Side-chain changes in a minibinder against cytochrome c-552

The binding site on cytochrome c-552 from Hyphomicrobiales posed an awkward chemical problem. It consisted mostly of loops rich in glycine, alanine and proline, with a few larger nonpolar residues and little charge. Such a surface offers exposed backbone for hydrogen bonds and small greasy patches for packing, and a binder has to match both. Nothing here was measured: every structure and outcome came from computational prediction.

Target sequence: MIRIATLTLLPALFFTVPGSAQDDIASRFGAICGACHMQDGSGVPGLAPPINDPALFEALGENAPTYVAGVILSGLAGTLTVDGQTYAGLVMPPHAHLPDDQIAALGTYLLSTLNDTGLELDADAVAALREAPLSHADLRAMREGGE

Starting binder sequence: MKLEEKYKKRLKQSKYPVGYEIDENGKLVPNLFADDDDDDEEEFREYSEIMNIIIDTYKQFLKERGIDINNPDKELREKNFEEFMKEFMKEYKQ

Modelled complex:
Amino acid sequence: MIRIATLTLLPALFFTVPGSAQDDIASRFGAICGACHMQDGSGVPGLAPPINDPALFEALGENAPTYVAGVILSGLAGTLTVDGQTYAGLVMPPHAHLPDDQIAALGTYLLSTLNDTGLELDADAVAALREAPLSHADLRAMREGGE
Amino acid sequence: MKLEEKYKKRLKQSKYPVGYEIDENGKLVPNLFADDDDDDEEEFREYSEIMNIIIDTYKQFLKERGIDINNPDKELREKNFEEFMKEFMKEYKQ
């Protein structure tokens, strides 16, 4: 009385639905960060500088996750140099309202997917930075170390 | 484009300008923190709120025109934001 045909129908229906869940962090990055920086991190002139900048993250090295978390938490202002171009008169608003695990996932997407660093940002590092925030001057100084 | 009344009211209550100008060549230039003095926590908070309003309104501008925000053409993205900001500054000043 074991009919394999009945069990096969249930697995096949289950098999046809999984695609949407695999893009969740990419979709969240696009919704939260991509409005200014674009999905690929290439930016919009006059609004947001590029953040697909492998040279910057190579120079930051092991400090890259801390920099990314600090910028997301505190925002950024002042004069920046990105790939030899000066960006003055821009403000990135803070996103400290996001949960730590979401900031960690967004930062890891930026570090790994967009910039191929092999580094991750964990939620404990985000929590530590909330307790001891980096200033905008600290964050800008970290970039200068990358030159 | 129609600037939401809540945003227009909020911007008119701010003692800070929108932080964008049109230069002699007709180019949009951001000038937030032109003196690079971002130690003023109130000023940063206000400019952050203004930028959030600009972004929310820019998303609506693109949606109304059927423009894909993720257009790969960087020059077109720049022109779209420039056109938007020129309309935004006209609406804000009314």
């Amino acid at each position: 009385m074991i009919r394999i045909a009945t069990l096969t129908l249930l697995p096949a229906l289950f098999f046809t639905v999984p695609g949407s869940a695999q893009d969740d962090i990419a979709s969240r990055f696009g919704a939260i960060c991509g409005a200014c920086h674009m999905q690929d991190g290439s930016g919009v002139p006059g609004l947001a500088p590029p953040i697909n900048d492998p040279a910057l993250f190579e120079a930051l090295g092991e400090n890259a996750p801390t920099y990314v978390a600090g910028v997301i938490l505190s925002g950024l202002a002042g004069t920046l140099t990105v790939d030899g171009q000066t960006y003055a008169g821009l403000v990135m608003p803070p996103h400290a309202h996001l949960p730590d695990d979401q900031i960690a996932a967004l930062g890891t997407y930026l570090l790994s997917t967009l910039n191929d660093t092999g580094l991750e940002l964990d939620a404990d590092a985000v929590a530590a930075l909330r307790e001891a925030p980096l200033s905008h001057a600290d964050l800008r100084a970290m970039r200068e170390g990358g030159e | 484009m129609k600037l939401e009344e809540k945003y227009k009211k909020r911007l008119k209550q701010s003692k800070y300008p929108v932080g964008y100008e049109i230069d002699e060549n007709g180019k949009l230039v951001p000038n937030l923190f032109a003196d690079d003095d971002d130690d003023d926590e109130e000023e940063f908070r206000e400019y952050s709120e203004i930028m959030n309003i600009i972004i929310d309104t820019y998303k609506q501008f693109l949606k109304e025109r059927g423009i894909d925000i993720n257009n790969p053409d960087k020059e077109l993205r720049e022109k779209n934001f420039e056109e938007f900001m020129k309309e935004f500054m006209k609406e804000y000043k009314q």

In the starting model, the binder's second helix lay across target V91, P93 and P94, with binder F44 also reaching target G75, A77 and H136. The third helix covered the target loop from M38 to L47, while the binder's strands and the loop after them met target G89 and L90. Each design was built from the best design so far and compared with it.

The first design combined L32->G and I69->L, and the modelled interface improved. Binder L32, in a loop, had rested against target G89 and V91 and shared a backbone hydrogen bond with G89, whereas glycine held no lasting contact. Loop position 69 only grazed target A35 and M38 with either side chain. Elsewhere, binder Y20, P30 and M51 gained packing on target G89, A88 and L47, respectively. Glycine may have let the loop settle differently, but the direct contacts did not explain the gain. Both changes were carried forward.

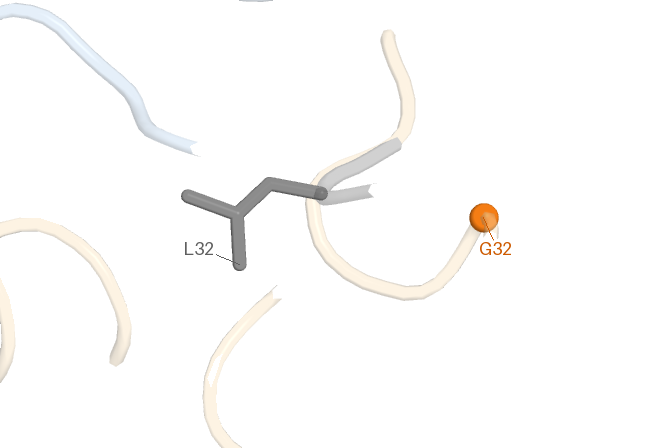
L32->G, with the old binder laid onto the new pose and no target residue near enough to draw; close-ups show old side chains in gray, new ones in orange and target residues in blue. Here and below, any dashes link polar atoms that lie close in one sampled model; the text goes by what most predictions agree on, which may be fewer bonds.

Next came E78->V and F81->L in the third helix, which gave a large predicted loss. Binder E78 had packed against target P45, but the shorter valine only brushed it. The ring of binder F81 had covered target V44, G46, L47 and L90, and leucine kept just V44 and L47. Both replacements were nonpolar, so reach and shape probably mattered more than greasiness, although the cost could not be divided between them.

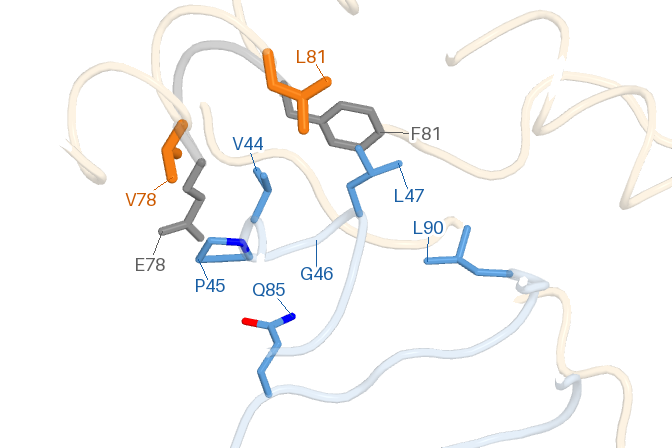
F81->L and E78->V, with target V44, P45, G46, L47, Q85 and L90.

K74->W with R77->E, in the same helix, was disfavored by the calculation. Tryptophan kept the lysine's contact with target P45 and added S42. Binder R77 had lain against target M38 and V44 while hydrogen-bonding to S42 and the backbone of G43; glutamate retained only M38. Being shorter and unable to donate hydrogen bonds in its charged form, glutamate was plausibly a poor partner for this loop.

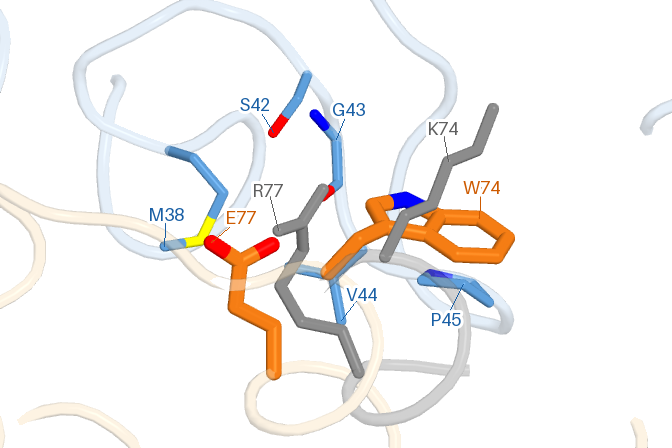
R77->E and K74->W, with target M38, S42, G43, V44 and P45.

Predicted affinity was also lower with G19->R and E78->K. Binder G19, in the loop before the first strand, had skimmed target G89, and arginine found no steady partner. Lysine at 78 still leaned on target P45. The clearer difference was at neighboring binder Y20, which lost its packing on target G46, G89 and L90, suggesting that arginine had unsettled this segment.

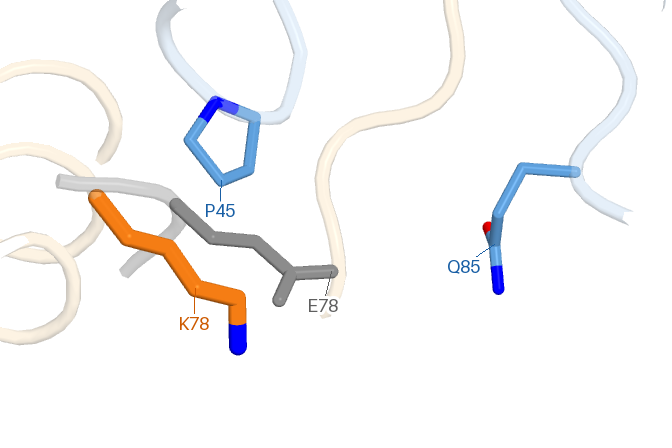
E78->K, with target P45 and Q85.

D38->E and Y47->H left the prediction about the same. Binder loop position 38 had no stable contact with either acid, and histidine at 47, in the second helix, packed on target V91 as tyrosine had. A smaller ring was apparently enough there. Neither change was kept.

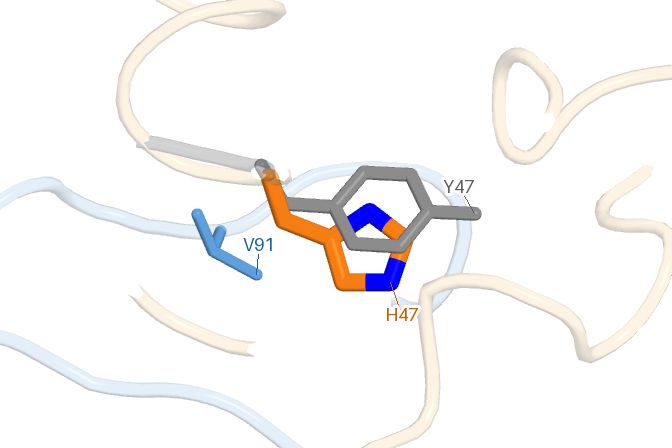
Y47->H, with target V91.

A similar pair, D36->E and Y47->F, likewise made no clear difference to the calculation. In the binder's acidic loop, D36 had only fleetingly approached target A77, G78 and R140, and glutamate made no steady contact. Phenylalanine preserved the packing on target V91, so the tyrosine hydroxyl seemed dispensable. These changes were also set aside.

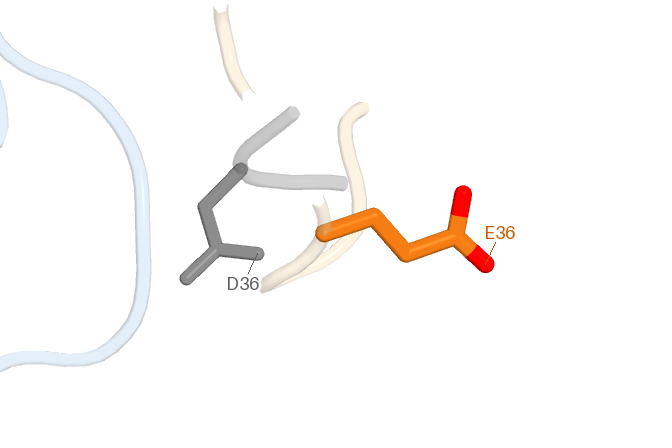
D36->E, with the old binder laid onto the new pose and no target residue near enough to draw.

With F44->I and E78->P, the modelled interface deteriorated. Binder F44 had spanned target G75, A77, V91, P94 and H136, but isoleucine reached only P94. A side chain that branches next to the backbone probably could not stand in for the broad ring. Proline at 78 still met target P45, though it may have strained the third helix, and binder K74 lost its own contact with P45.

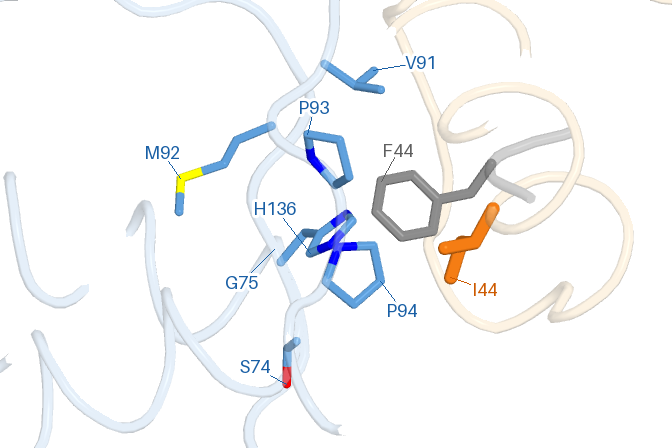
F44->I, with target S74, G75, V91, M92, P93, P94 and H136.

The combination of F44->A and N52->M was predicted to impair binding. Alanine left most of the ring's space empty, just brushing target V91 and P94. Further along the second helix, methionine packed on target A35, whereas asparagine had grazed P93. The binder shifted its pose, and its R77 lost the hydrogen bond to target G43. Removing the ring may have loosened the fit well beyond its own patch.

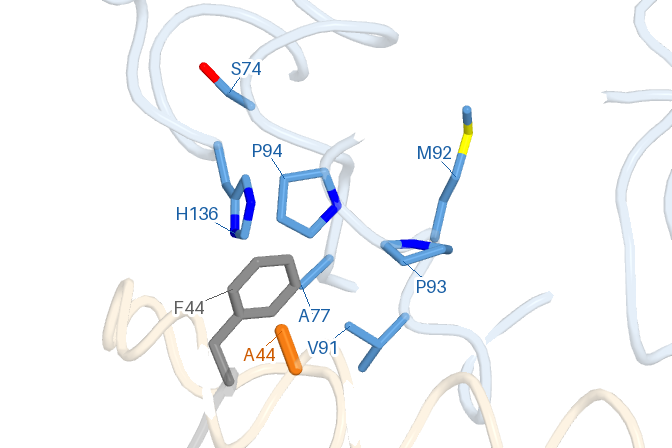
F44->A, with target S74, A77, V91, M92, P93, P94 and H136.

A34->T with F44->L produced neither a predicted gain nor a loss. Binder loop position 34 touched the target only lightly before and after. Leucine at 44 gave up target G75 and A77 but held V91, P94 and H136, more than isoleucine had managed. Meanwhile binder F33 picked up target A77 and V91 and a backbone hydrogen bond to G89, which may have compensated. The best design so far stayed unchanged.

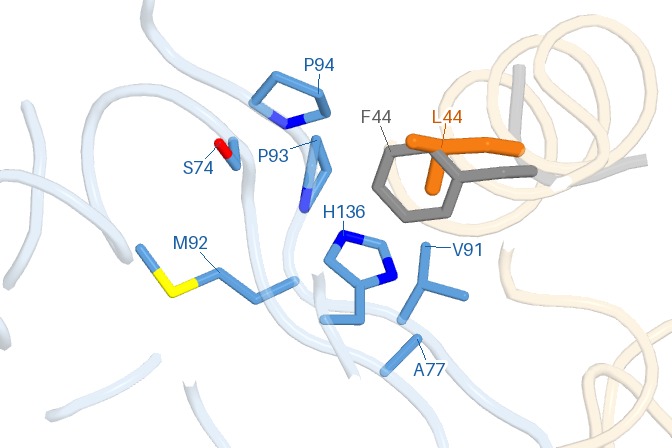
F44->L, with target S74, A77, V91, M92, P93, P94 and H136.

G19->L and K74->Y brought a predicted loss. Leucine made only glancing contact with target V91, and tyrosine packed on target P45 just as lysine had. Elsewhere, binder Y20 lost target G89, and binder M51 lost target L47 and L90. The added bulk thus bought little new contact, and neither change could be singled out as the cause.

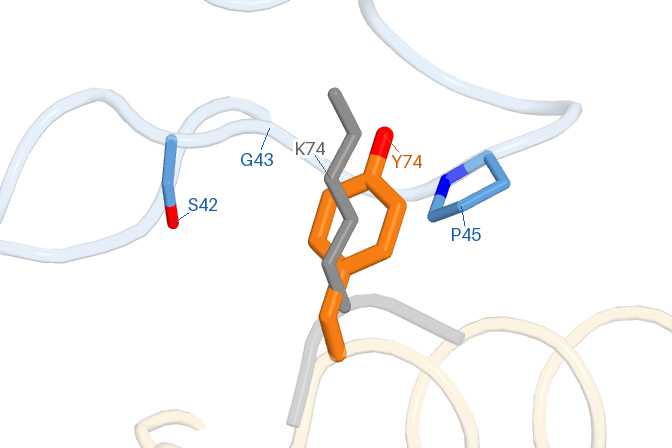
K74->Y, with target S42, G43 and P45.

Changing the second helix by F44->N and S48->F made the modelled interface deteriorate sharply. Small, polar asparagine hardly reached target P94 and lost the rest of the ring's contacts. Phenylalanine at 48 sat on target P93, which serine had already touched. The pose shifted, and binder R77 again lost its bond to target G43. A ring one turn along the helix did not make up for the missing one and may have crowded the surface.

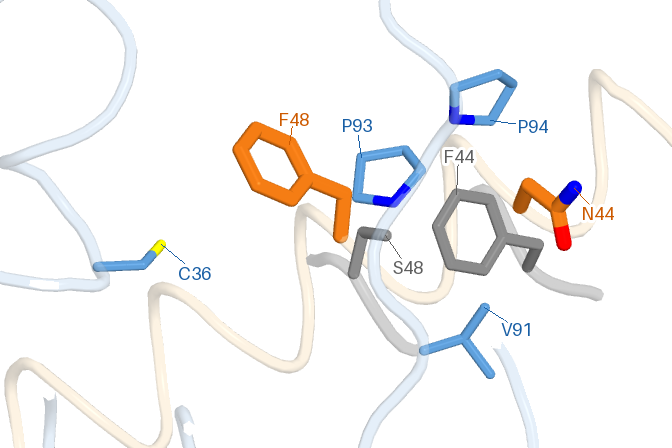
F44->N and S48->F, with the old binder laid onto the new pose, beside target C36, V91, P93 and P94.

The calculation disfavored P30->G with E78->I. Binder P30, in the second strand, had packed on target A88, a contact that nearly vanished with glycine. Isoleucine at 78 kept target P45, but adjacent binder R77 lost its packing on target V44. Trading rigid proline for flexible glycine may have cost both surface and order, and a new salt bridge from binder D38 to target R140 did not offset the loss.

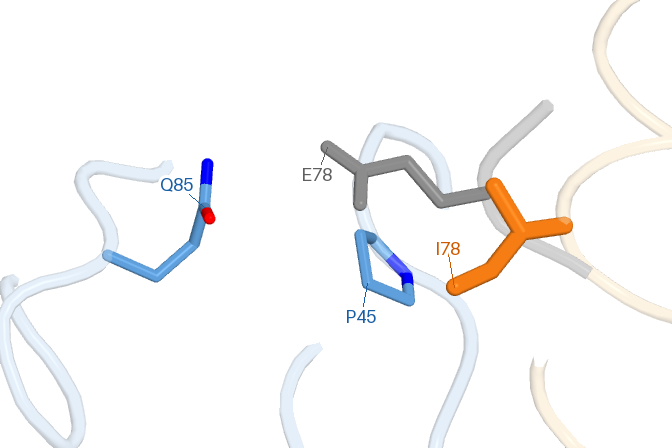
E78->I, with target P45 and Q85.

For G19->P with P72->L, predicted affinity was higher. Proline at 19 packed on target L90, where glycine had only skimmed G89. Binder loop position 72 had no steady contact before or after. Binder P30 moved from target A88 to L90, binder F33 gained target A77, and binder G32 formed a backbone hydrogen bond to target G89, although binder Y20 gave up some packing. Unlike arginine or leucine at 19, proline offers a compact ring and a constrained backbone, which may have suited this spot; an indirect effect of L72 remained possible. Both changes were carried forward.

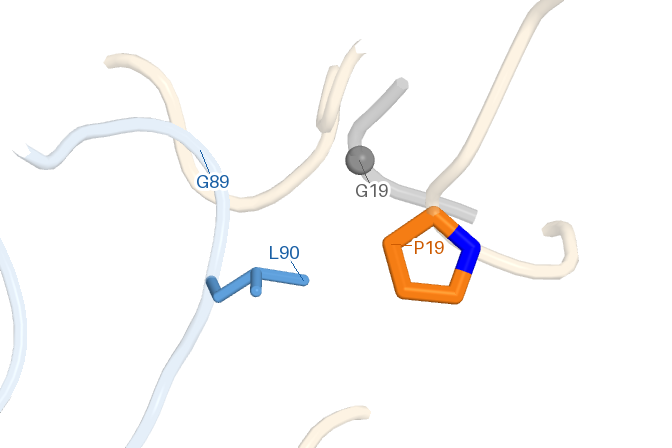
G19->P, with target G89 and L90.

Against this new best design so far, N52->F and I55->V scarcely altered the prediction and were not kept. In the second helix, phenylalanine packed on target P93 as asparagine had, and valine took over isoleucine's contact with target C36. Both positions appeared to allow some variation in size.

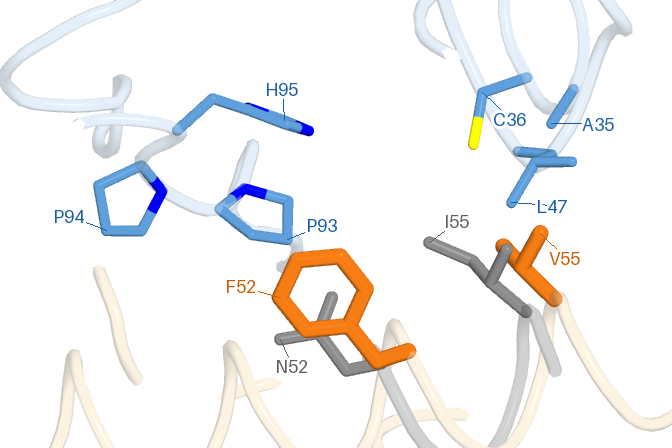
I55->V and N52->F, with target A35, C36, L47, P93, P94 and H95.

R77->Y together with F81->Y left predicted affinity essentially level. Tyrosine at 77 kept the packing on target M38 and V44, and replaced arginine's hydrogen bonds to S42 and G43 with one to the backbone of A35. Tyrosine at 81 held target L47 but lost V44 and G46. Taken with the earlier glutamate result, this suggested that position 77 needed reach and a hydrogen-bond donor more than a positive charge. The pair was not adopted.

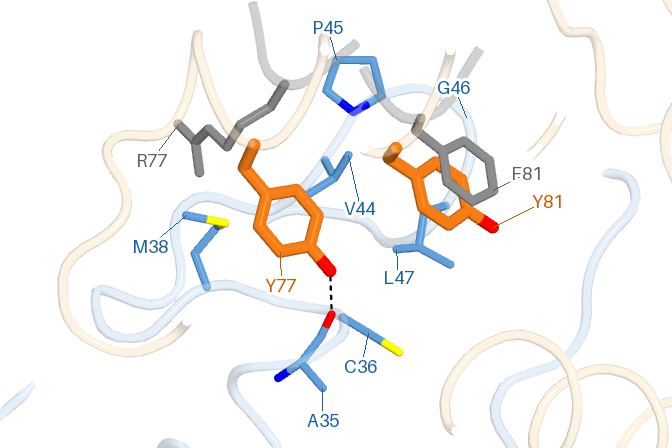
R77->Y and F81->Y, with target A35, C36, M38, V44, P45, G46 and L47.

D37->E and F44->R were predicted to weaken binding. Binder loop residue D37 had hovered near target R140, and the longer glutamate packed on target A77 and hydrogen-bonded to H136. Arginine at 44, however, only grazed H136, abandoning the nonpolar patch, and binder P19, Y20 and P30 all lost target L90. The new polar contact probably could not repay so much lost packing.

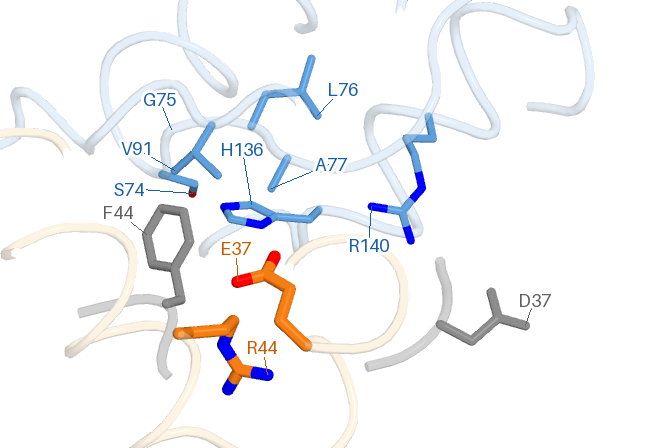
F44->R and D37->E, with target S74, G75, L76, A77, V91, H136 and R140.

A large predicted loss followed P30->N and F44->M. Asparagine kept proline's contact with target L90, gave up G89, and both packed on A88 and hydrogen-bonded to its backbone. Methionine retained all of the ring's partners except target A77. These modest differences did not account for so large a drop. Nearby, though, binder G32 lost its backbone bond to target G89 and binder F33 lost target A77 and V91, so removing proline may have disturbed the loop that follows it.

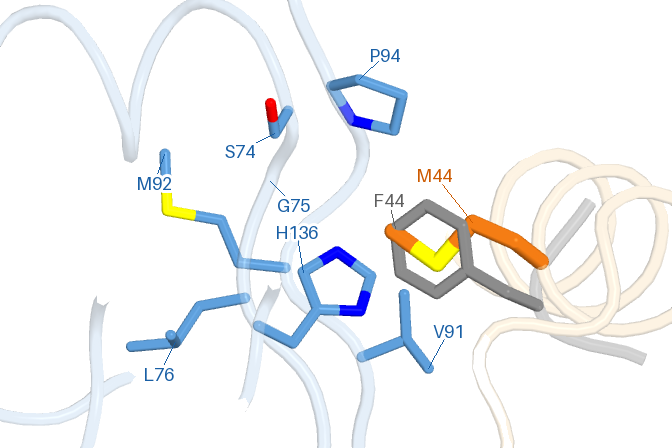
F44->M, with target S74, G75, L76, V91, M92, P94 and H136.

The best design overall carried G19->P, L32->G, I69->L and P72->L. It was strongly favored over the starting binder by the calculation, and its interface was predicted with confidence.

Final binder sequence: MKLEEKYKKRLKQSKYPVPYEIDENGKLVPNGFADDDDDDEEEFREYSEIMNIIIDTYKQFLKERGIDLNNLDKELREKNFEEFMKEFMKEYKQ

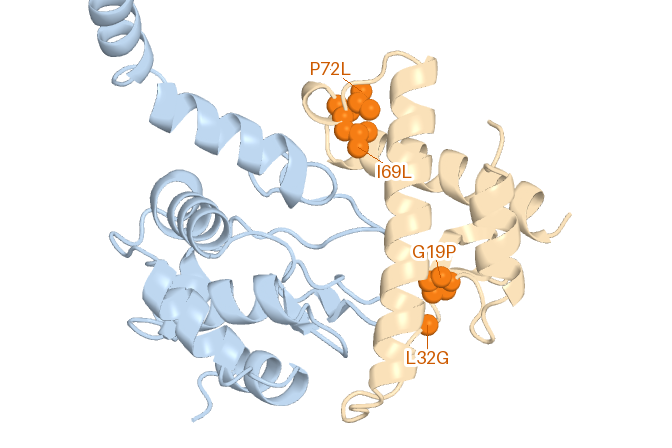
The whole final complex, with the target in pale blue, the binder in pale orange and side chains that differ from the start as orange spheres.

Because changes came in pairs, the lessons for single positions are inferences. The predictions favor a broad nonpolar side chain at binder 44, over target V91, P94 and H136: phenylalanine was retained, and only the leucine design matched it. Against the target loop from M38 to L47, they favor a long hydrogen-bond donor at binder 77, arginine or tyrosine, and an aromatic ring at 81. Near target G89 and L90, they favor prolines at binder 19 and 30, with glycine at 32. Binder 47 tolerated different rings, and 52 and 55 allowed some change in size.

The predictions argue against small or polar residues at binder 44, an acid at 77, large side chains at 19 and bulky rings at 74. Every design that replaced binder E78 was also disfavored, although its contact with target P45 did not explain why. Overall, the models favor nonpolar surfaces shaped to the target's loops, supported by well-placed hydrogen bonds to their exposed backbone.